# Mutating a nanobody against a STAS/SEC14 domain-containing protein

Target, a STAS/SEC14 domain-containing protein from Bacteroidota: MKNNLLYKIKKDSKGDYLYIKSDDIITLESKINLLESFKNNKALPRNLRIFDSAGSSKLSFTLSGVRELMKKATEVTEEFDSIKYAIILNTALYVAYVIFAETITANSKFSIKVFSTLKAAKIWLEK

Starting nanobody, numbered sequentially along the chain: QVQLQESGGGLVQPGGSLRLSCAASGTTEPILLMGWYRQAPGKERELVASILVDGSTYYAESVEGRFTISRDNVKNTLYLQMNSLKPEDTAMYYCRDFMTGSWGQGTQVTVSS

This is the structural model for those sequences.
């Protein structure tokens, strides 16, 4: 139950969270598939917290792809009270992609934020 | 501190064209991600178009095919070419640096007979 092909379930002082080790190349399809796996999944917490360790991963899609992905994310989040998605990325170009995602999802129940360190990401997820 | 100054707004007839500019100052490095927002009276600011330093673009559905975003990385200037303008394009247009969250002061675009 804790581990599957898309994520591992881990626990901290606030309960369960999802751990994702992203592939070297992140595709739009891979992230759509992740979001689809949350639909109708009553085993997941209604305040879902996600830690994505992407590091030096590349994003293989465009700004339009980011918008499509965020539209899907906000749609899926309707089943939840909230989803918080922390992603570790070090490449400035792809950090900008996530900042775009953060900006266009402002005021939604789906929150995404980029970090350079594990510590900063964990602090944000525990708030 | 990055500072943004828009220009190029004005009054134009339906079907007309305008070109907006946004000059960025306070930095020597190209801004990684920039875009245009607009705000019509009584409405919230909405994203119109954005462009990444690598040339990747995004357009809102309402403007795709009519508007073209571009940038000059040497001048650190963002452009919005607006063609086939409609009355519903009437708004204050704002430039944004997504990396810092900075906004320009805005330039008014009015499309009316």
């Amino acid at each position: 139950m804790k581990n599957n092909l898309l994520y591992k379930i881990k626990k901290d002082s606030k309960g369960d969270y999802l751990y994702i080790k992203s592939d070297d190349i992140i595709t739009l399809e891979s992230k759509i598939n992740l979001l689809e796996s949350f639909k109708n999944n009553k085993a997941l917490p209604r305040n879902l917290r996600i830690f994505d360790s992407a590091g030096s991963s590349k994003l293989s899609f465009t700004l339009s792809g980011v918008r499509e992905l965020m539209k899907k994310a906000t749609e899926v989040t309707e089943e939840f009270d909230s989803i918080k998605y922390a992603i570790i990325l070090n490449t400035a170009l792809y950090v900008a992609y996530v900042i775009f995602a953060e900006t266009i999802t402002a005021n939604s129940k789906f929150s995404i934020k980029v970090f350079s360190t594990l510590k900063a990401a964990k602090i944000w997820l525990e708030k | 501190q990055v500072q943004l100054q828009e220009s190029g707004g004005g009054l134009v007839q339906p079907g007309g064209s305008l070109r907006l500019s946004c000059a960025a100052s306070g930095t020597t490095e190209p801004i990684l991600l920039m875009g245009w927002y607009r705000q019509a009276p009584g409405k919230e600011r909405e994203l119109v178009a954005s462009i990444l330093v690598d040339g990747s673009t995004y357009y809102a559905e309402s403007v795709e095919g009519r508007f073209t975003i571009s940038r000059d990385n040497v001048k650190n200037t963002l452009y919005l070419q607006m063609n086939s303008l409609k009355p519903e394009d009437t708004a204050m247009y704002y430039c944004r640096d997504f990396m810092t969250g900075s906004w320009g002061q805005g330039t008014q675009v009015t499309v009316s007979s």

All structures and binding outcomes here were computed, and none was tested by experiment.

1. The first round changed the binder's Leu32 to Asn and Leu33 to Ile, and predicted affinity fell far below that of the parent, the best design so far. In the parent's CDR1, Leu32 lay against target Ala92, and Leu33 against target Leu63, Ala96 and Phe100. The variant could not be placed reliably. A polar amide may have suited this nonpolar surface poorly, but the mutations were not separated.

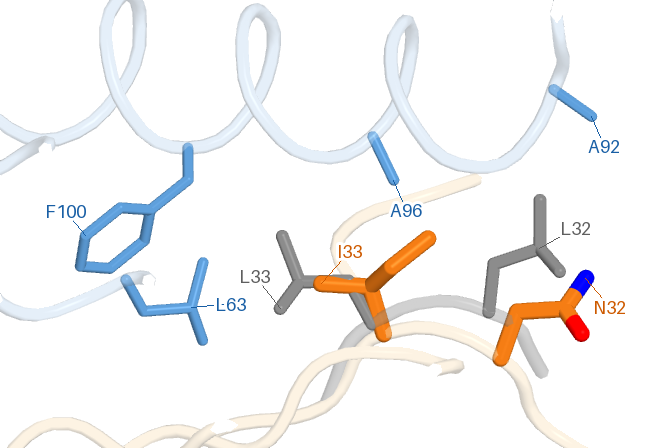
Leu32 to Asn and Leu33 to Ile, overlaid on the parent's pose near target Leu63, Ala92, Ala96 and Phe100, with old side chains gray, new ones orange and target residues blue. Each close-up shows one of several predicted models, with close polar atoms joined by dashes; a bond that most other predictions lack is treated as absent in the text.

2. A variant with Leu32 to Glu, Val53 to Tyr and Phe98 to Ala was predicted to be a much weaker binder. It had no dependable pose. It put a charge where leucine had met target Ala92, enlarged a CDR2 residue that had only grazed target Leu93, and removed the CDR3 ring lying against target Phe100 and Thr103. Any of these could have contributed.

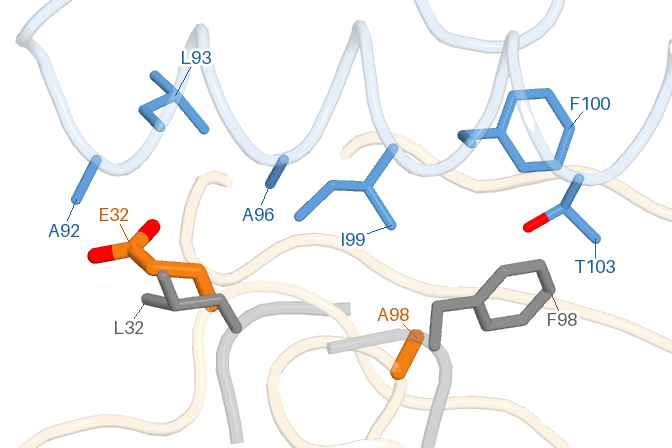
Leu32 to Glu and Phe98 to Ala, with target Ala92, Ala96, Phe100 and Thr103.

3. Changing Leu33 to Tyr brought a predicted loss of binding. The tyrosine kept target Phe100 and reached Ile99, but gave up Leu63 and Ala96. Binder Ser56 gained a contact, while Leu47, Leu52 and Tyr58 each lost a nonpolar one, suggesting that the larger ring unsettled its neighbors.

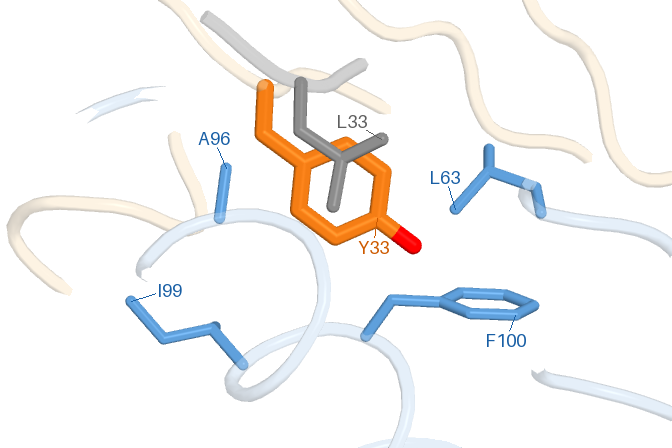
Leu33 to Tyr, with target Leu63, Ala96, Ile99 and Phe100.

4. The mutation Leu32 to Ser was classed as strongly affinity-reducing in the prediction. Its binding position was left uncertain. This lone substitution suggested that the nonpolar contact with target Ala92 mattered, and that a small polar side chain could not supply it.

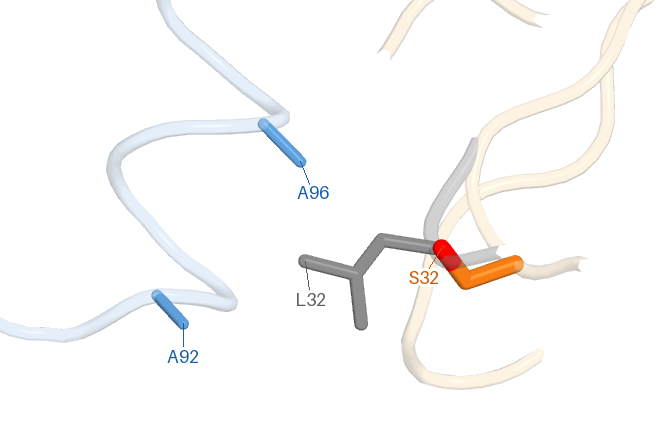
Leu32 to Ser, overlaid on the parent's pose near target Ala92 and Ala96.

5. With Leu33 to Ile, Leu52 to Ser and Tyr58 to Asp, predicted affinity was higher, and this variant became the parent. In CDR2, Tyr58 had hydrogen-bonded to target Arg67. Asp58 formed a salt bridge with it instead, trading contact with target Phe100 for Ser64. Ile33 added target Tyr97, and Ser52 exchanged target Leu93 for Leu63. The charge pairing was a plausible source of the gain, though it was not tested alone.

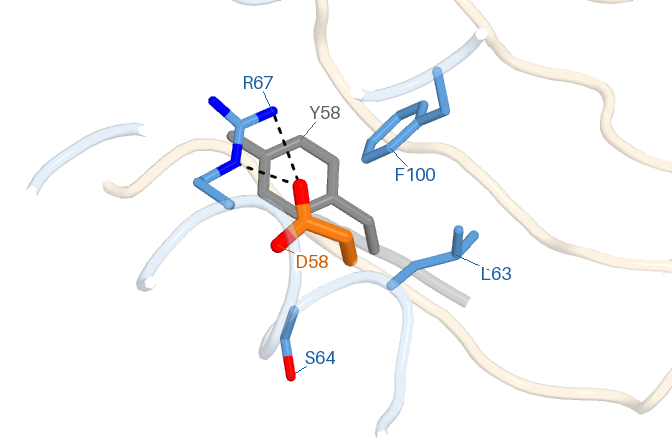
Tyr58 to Asp, with target Leu63, Ser64, Arg67 and Phe100.

6. The combination of Ser52 to His, Ser56 to Leu and Asp58 to Gly was expected to bind far more weakly than the parent. No credible complex emerged. Glycine could not make the salt bridge to target Arg67, and leucine lacked the hydroxyl with which Ser56 could bond to the backbone of target Leu63. Histidine also added bulk where serine had met target Leu63 and Tyr97.

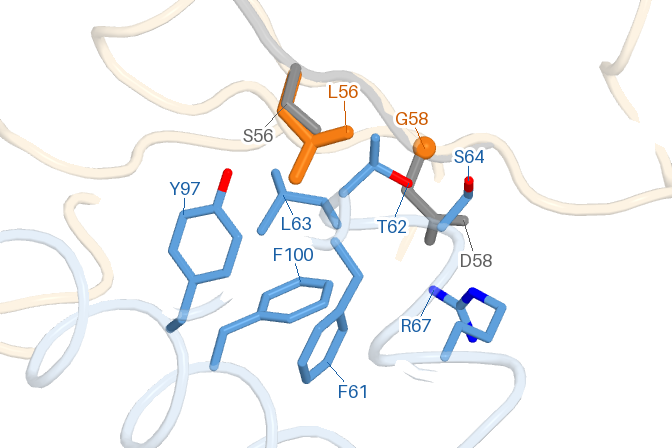
Ser56 to Leu and Asp58 to Gly, overlaid on the parent's pose near target Thr62, Leu63, Ser64 and Arg67.

7. Taking on Leu32 to Met and Asp54 to Phe cost the binder much of its predicted affinity. The model could not settle on a pose. Leu32 had touched target Ala92 and Ala96, while Asp54, in CDR2, had rested against target Leu93 and hydrogen-bonded to Tyr97. Methionine preserved nonpolar character, but phenylalanine could not make that bond, so it was the likelier cause.

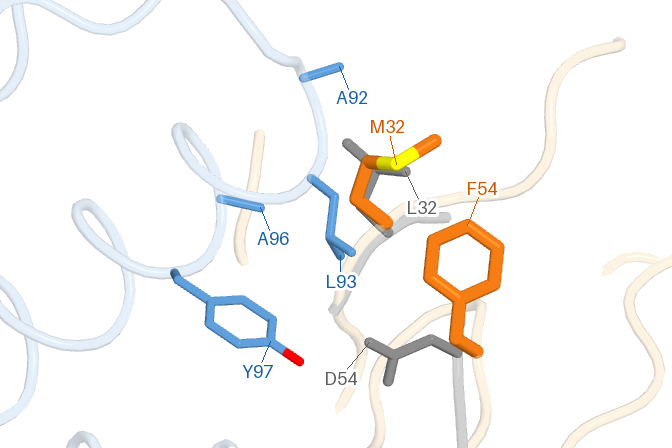
Leu32 to Met and Asp54 to Phe, with target Ala92, Leu93, Ala96 and Tyr97.

8. The reversion of Ile33 to Leu was predicted to enhance affinity and was carried forward. Leucine kept target Leu63, Ala96 and Phe100 but dropped Tyr97. Binder Asp58 gained target Phe100, while Leu32 and Ser52 each lost a contact. The contacts did not readily explain the gain, but it implied that round 5 had benefited from its CDR2 changes rather than from Ile33.

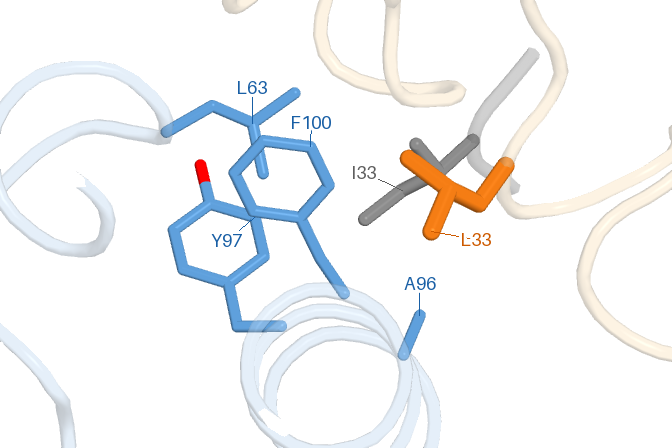
Ile33 to Leu, with target Leu63, Ala96, Tyr97 and Phe100.

9. For Leu32 to Pro, Leu33 to Thr and Thr57 to Ile, computed affinity was far below the parent's. The variant found no convincing placement. Both CDR1 leucines, which had covered target Leu63, Ala92, Ala96 and Phe100, gave way to shorter residues, and proline may have constrained the loop. Thr57 had bonded to target Ser64 through its backbone, so the role of its side chain was unclear.

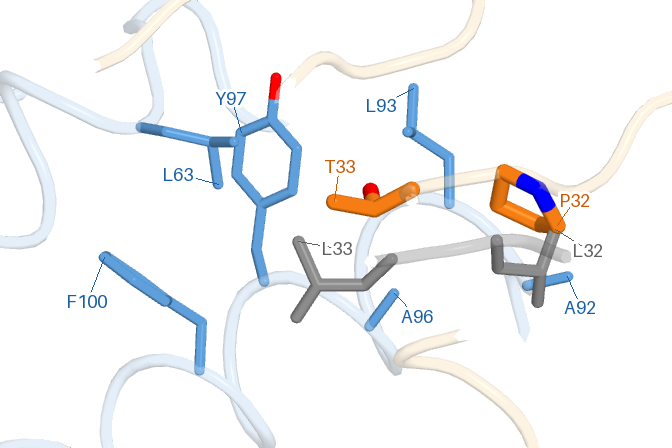
Leu32 to Pro and Leu33 to Thr, with target Leu63, Ala92, Ala96 and Phe100.

10. The variant carrying Leu32 to Ile, Asp54 to Asn and Asp58 to Thr was a much weaker binder in the model. Ile32 shifted from target Ala92 to Leu93, and Asn54 lost the hydrogen bond to target Tyr97. Thr58 made a hydrogen bond to target Arg67 in place of the salt bridge. Removing both carboxylates probably outweighed new contacts from binder Leu47 and Tyr59.

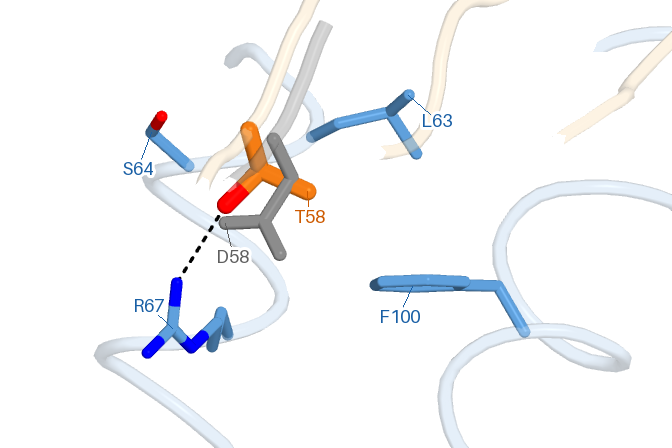
Asp58 to Thr, with target Leu63, Ser64, Arg67 and Phe100.

11. Introducing Ser50 to Ile and Thr57 to Leu left predicted binding about the same, and the parent was retained. In CDR2, Ile50 kept the serine's contact with target Phe100 and added Leu63, whereas Leu57 lost the backbone hydrogen bond to target Ser64. The effects may have cancelled, or both may have been small.

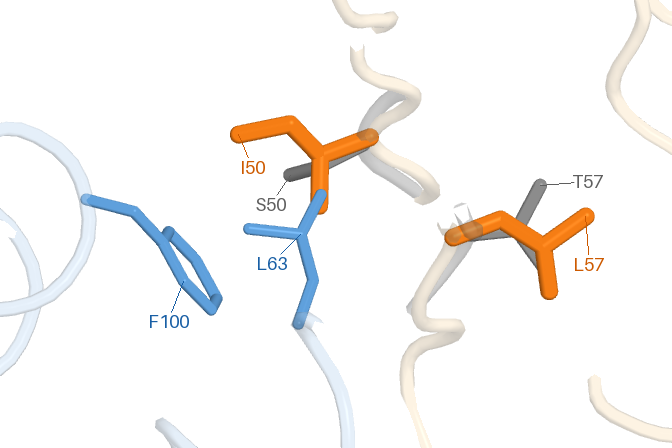
Ser50 to Ile and Thr57 to Leu, with target Leu63 and Phe100.

12. The Asp54 to Tyr mutant was rated as sharply reducing predicted affinity. Tyrosine still lay against target Leu93 but made no hydrogen bond to Tyr97, and new contacts from binder Leu47 and Ser52 did not compensate. Together with rounds 7 and 10, this pointed to a need for a compact, strong hydrogen-bond acceptor here.

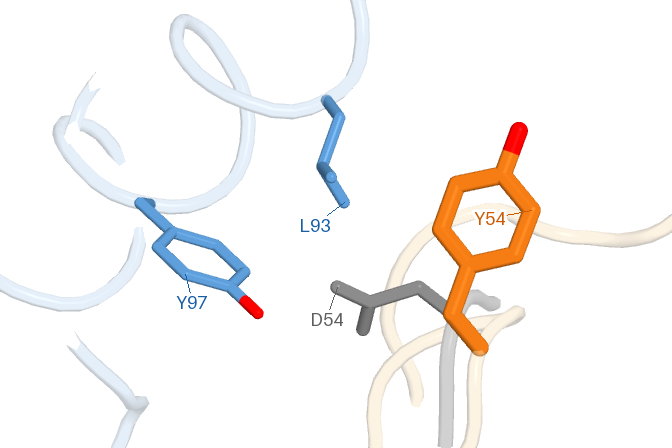
Asp54 to Tyr, with target Leu93 and Tyr97.

13. With Ser56 to Gly, Asp58 to Phe and Phe98 to Leu, modelled affinity was far lower. Gly56 lost the bond to the backbone of target Leu63. Phe58 touched target Arg67 and Phe100 but could not form a salt bridge, while Leu98 kept the contact with target Thr103. The binder's Glu64 paired with target Arg67 instead, but apparently could not offset the losses.

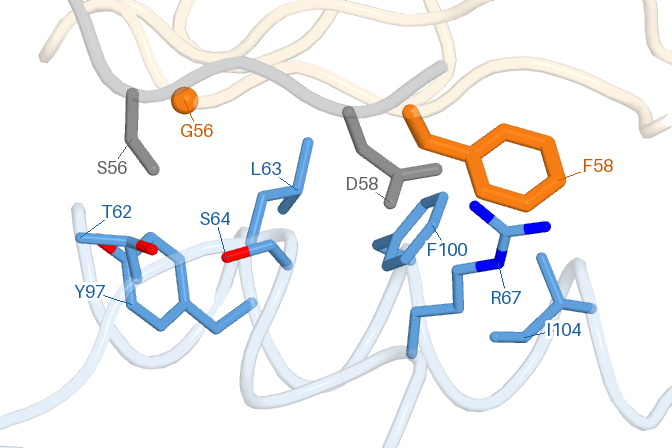
Ser56 to Gly and Asp58 to Phe, with target Leu63, Ser64, Arg67 and Phe100.

14. As a variant of the parent, Leu32 to Ile with Ser52 to Val was predicted to bind more strongly, and it became the new parent. Ile32 spanned target Ala92, Leu93 and Ala96, where leucine had reached only Ala92. Val52 settled against target Leu63 and Tyr97, which serine had only skimmed, although binder Leu33 lost target Leu63. The two branched side chains probably filled the nonpolar surface better, but their shares were unknown.

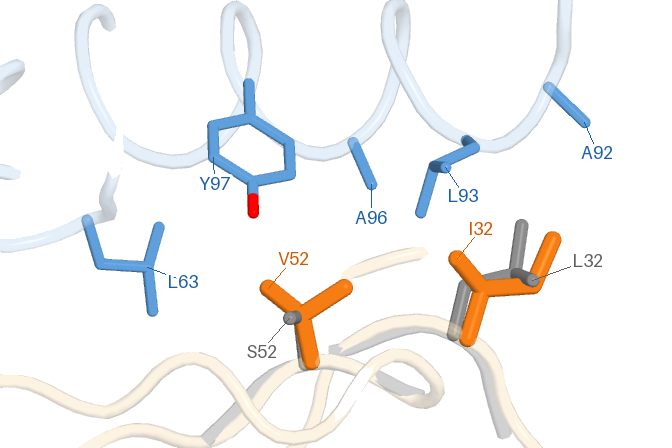
Leu32 to Ile and Ser52 to Val, with target Leu63, Ala92, Leu93, Ala96 and Tyr97.

15. Adopting Ser56 to Ala and Phe98 to Tyr led to a large predicted loss of binding. Alanine could not maintain the hydrogen bond to the backbone of target Leu63, whereas Tyr98 touched target Thr103 just as phenylalanine had. The contacts therefore implicated the missing serine hydroxyl, though a cost from the tyrosine could not be excluded.

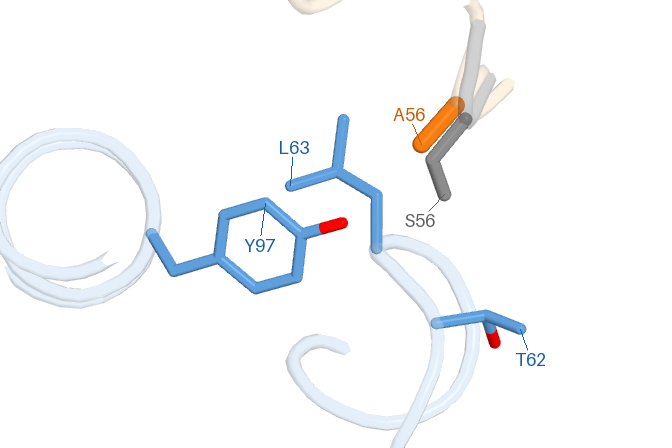
Ser56 to Ala, with target Thr62, Leu63 and Tyr97.

16. The mutations Asp58 to Gly and Tyr59 to Glu were together computed to be strongly affinity-reducing. Glycine gave up the salt bridge to target Arg67 and the close contacts with Leu63 and Phe100. Glu59, like the tyrosine before it, only brushed target Arg67. An acidic residue one position along evidently did not stand in for Asp58.

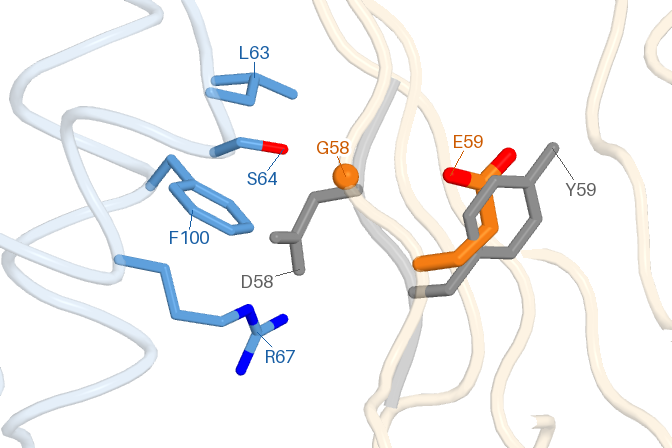
Asp58 to Gly and Tyr59 to Glu, with target Leu63, Ser64, Arg67 and Phe100.

17. For Leu33 to Phe, Ser56 to Ile and Tyr59 to Glu, predicted affinity was again far lower than the parent's. No trustworthy pose was obtained. Leu33 had fitted against target Ala96 and Phe100, where a ring may have been too bulky, as in round 3. Ile56 also lacked the hydroxyl for bonding to target Leu63, while binder Tyr59 had contributed little contact.

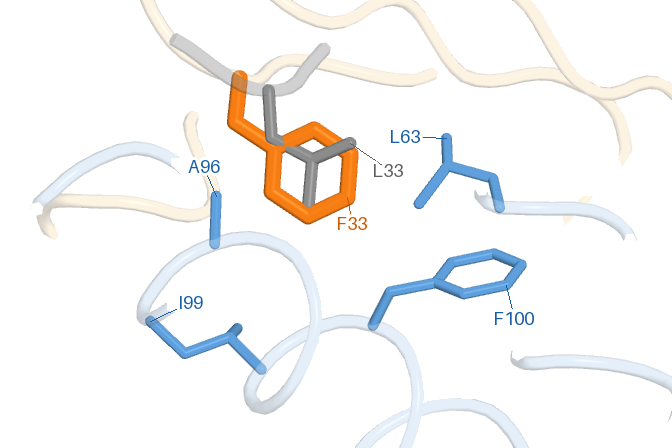
Leu33 to Phe, with target Leu63, Ala96, Ile99 and Phe100.

18. The variant with Ser50 to Gly and Ser56 to Asn was expected to be a weaker binder. Gly50 lost target Phe100, which the binder's framework residue Leu47 picked up. Asn56 touched target Thr62 and hydrogen-bonded to Tyr97 instead of the Leu63 backbone. That substitute bond may explain why the loss was milder than in other rounds that replaced Ser56.

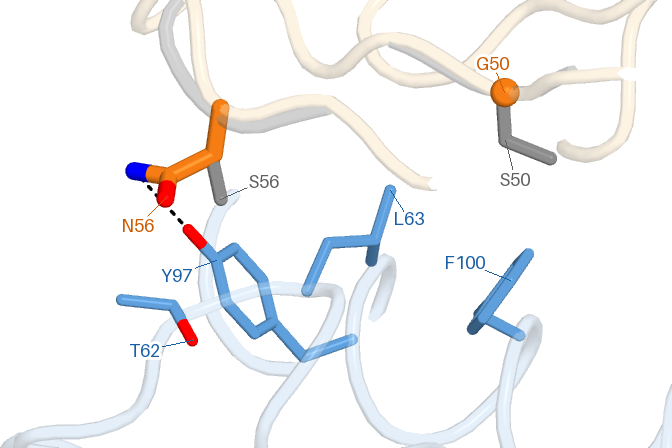
Ser50 to Gly and Ser56 to Asn, with target Thr62, Leu63, Tyr97 and Phe100.

19. Changing Met99 to Leu produced a loss of predicted binding. Both CDR3 side chains lay against target Ala96 and Ile99, so the contacts did not explain the difference. The flexible, unbranched methionine may simply have fitted more comfortably.

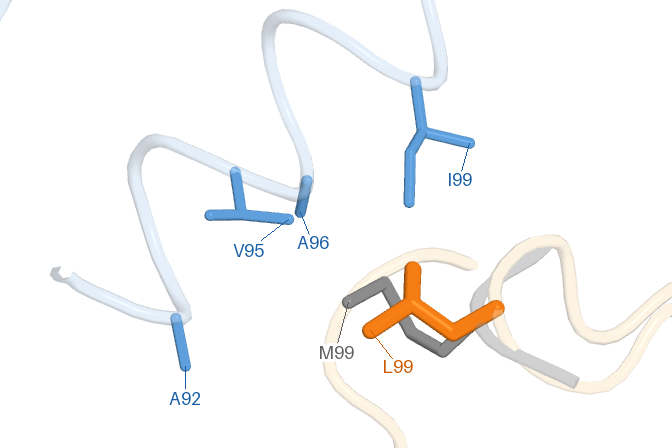
Met99 to Leu, with target Ala92, Val95, Ala96 and Ile99.

The best design came from round 14 and differed from the start by Leu32 to Ile, Leu52 to Val and Tyr58 to Asp. It had a confidently modelled interface and was predicted to bind far better than the starting nanobody.

Final sequence: QVQLQESGGGLVQPGGSLRLSCAASGTTEPIILMGWYRQAPGKERELVASIVVDGSTDYAESVEGRFTISRDNVKNTLYLQMNSLKPEDTAMYYCRDFMTGSWGQGTQVTVSS

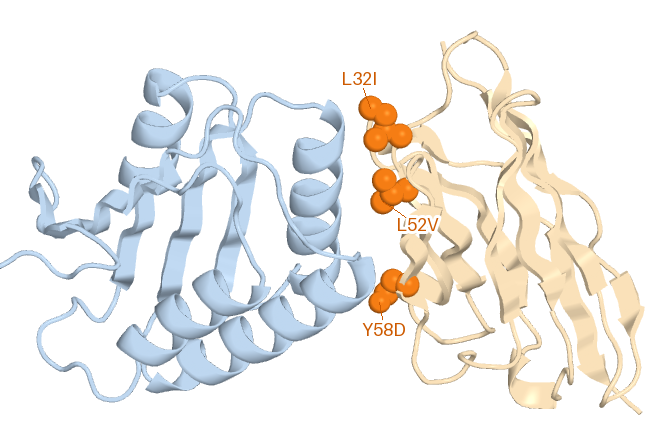
The whole final complex, with the target pale blue, the binder pale orange and side chains that differ from the start as orange spheres.

The predictions favored aliphatic side chains over the target's helical, largely nonpolar surface. The preferred binder had Ile32 against target Ala92, Leu93 and Ala96, Leu33 against target Ala96 and Phe100, and Val52 against target Leu63 and Tyr97. Its Met99 covered target Ala96 and Ile99. Phe98 met target Thr103, though it was never varied alone, and position 50, beside target Phe100, appeared to accept serine or isoleucine.

The predictions also favored three short polar side chains in CDR2: Asp54 bonding to target Tyr97, Ser56 bonding to the backbone of target Leu63, and Asp58 pairing with target Arg67. Every variant that gave up one of these fared worse, although only Asp54 was replaced on its own. The changes to avoid, by these predictions, were small polar residues at binder position 32, aromatic rings at 33 or 54, leucine at 99, and removal of the Ser56 hydroxyl or either carboxylate.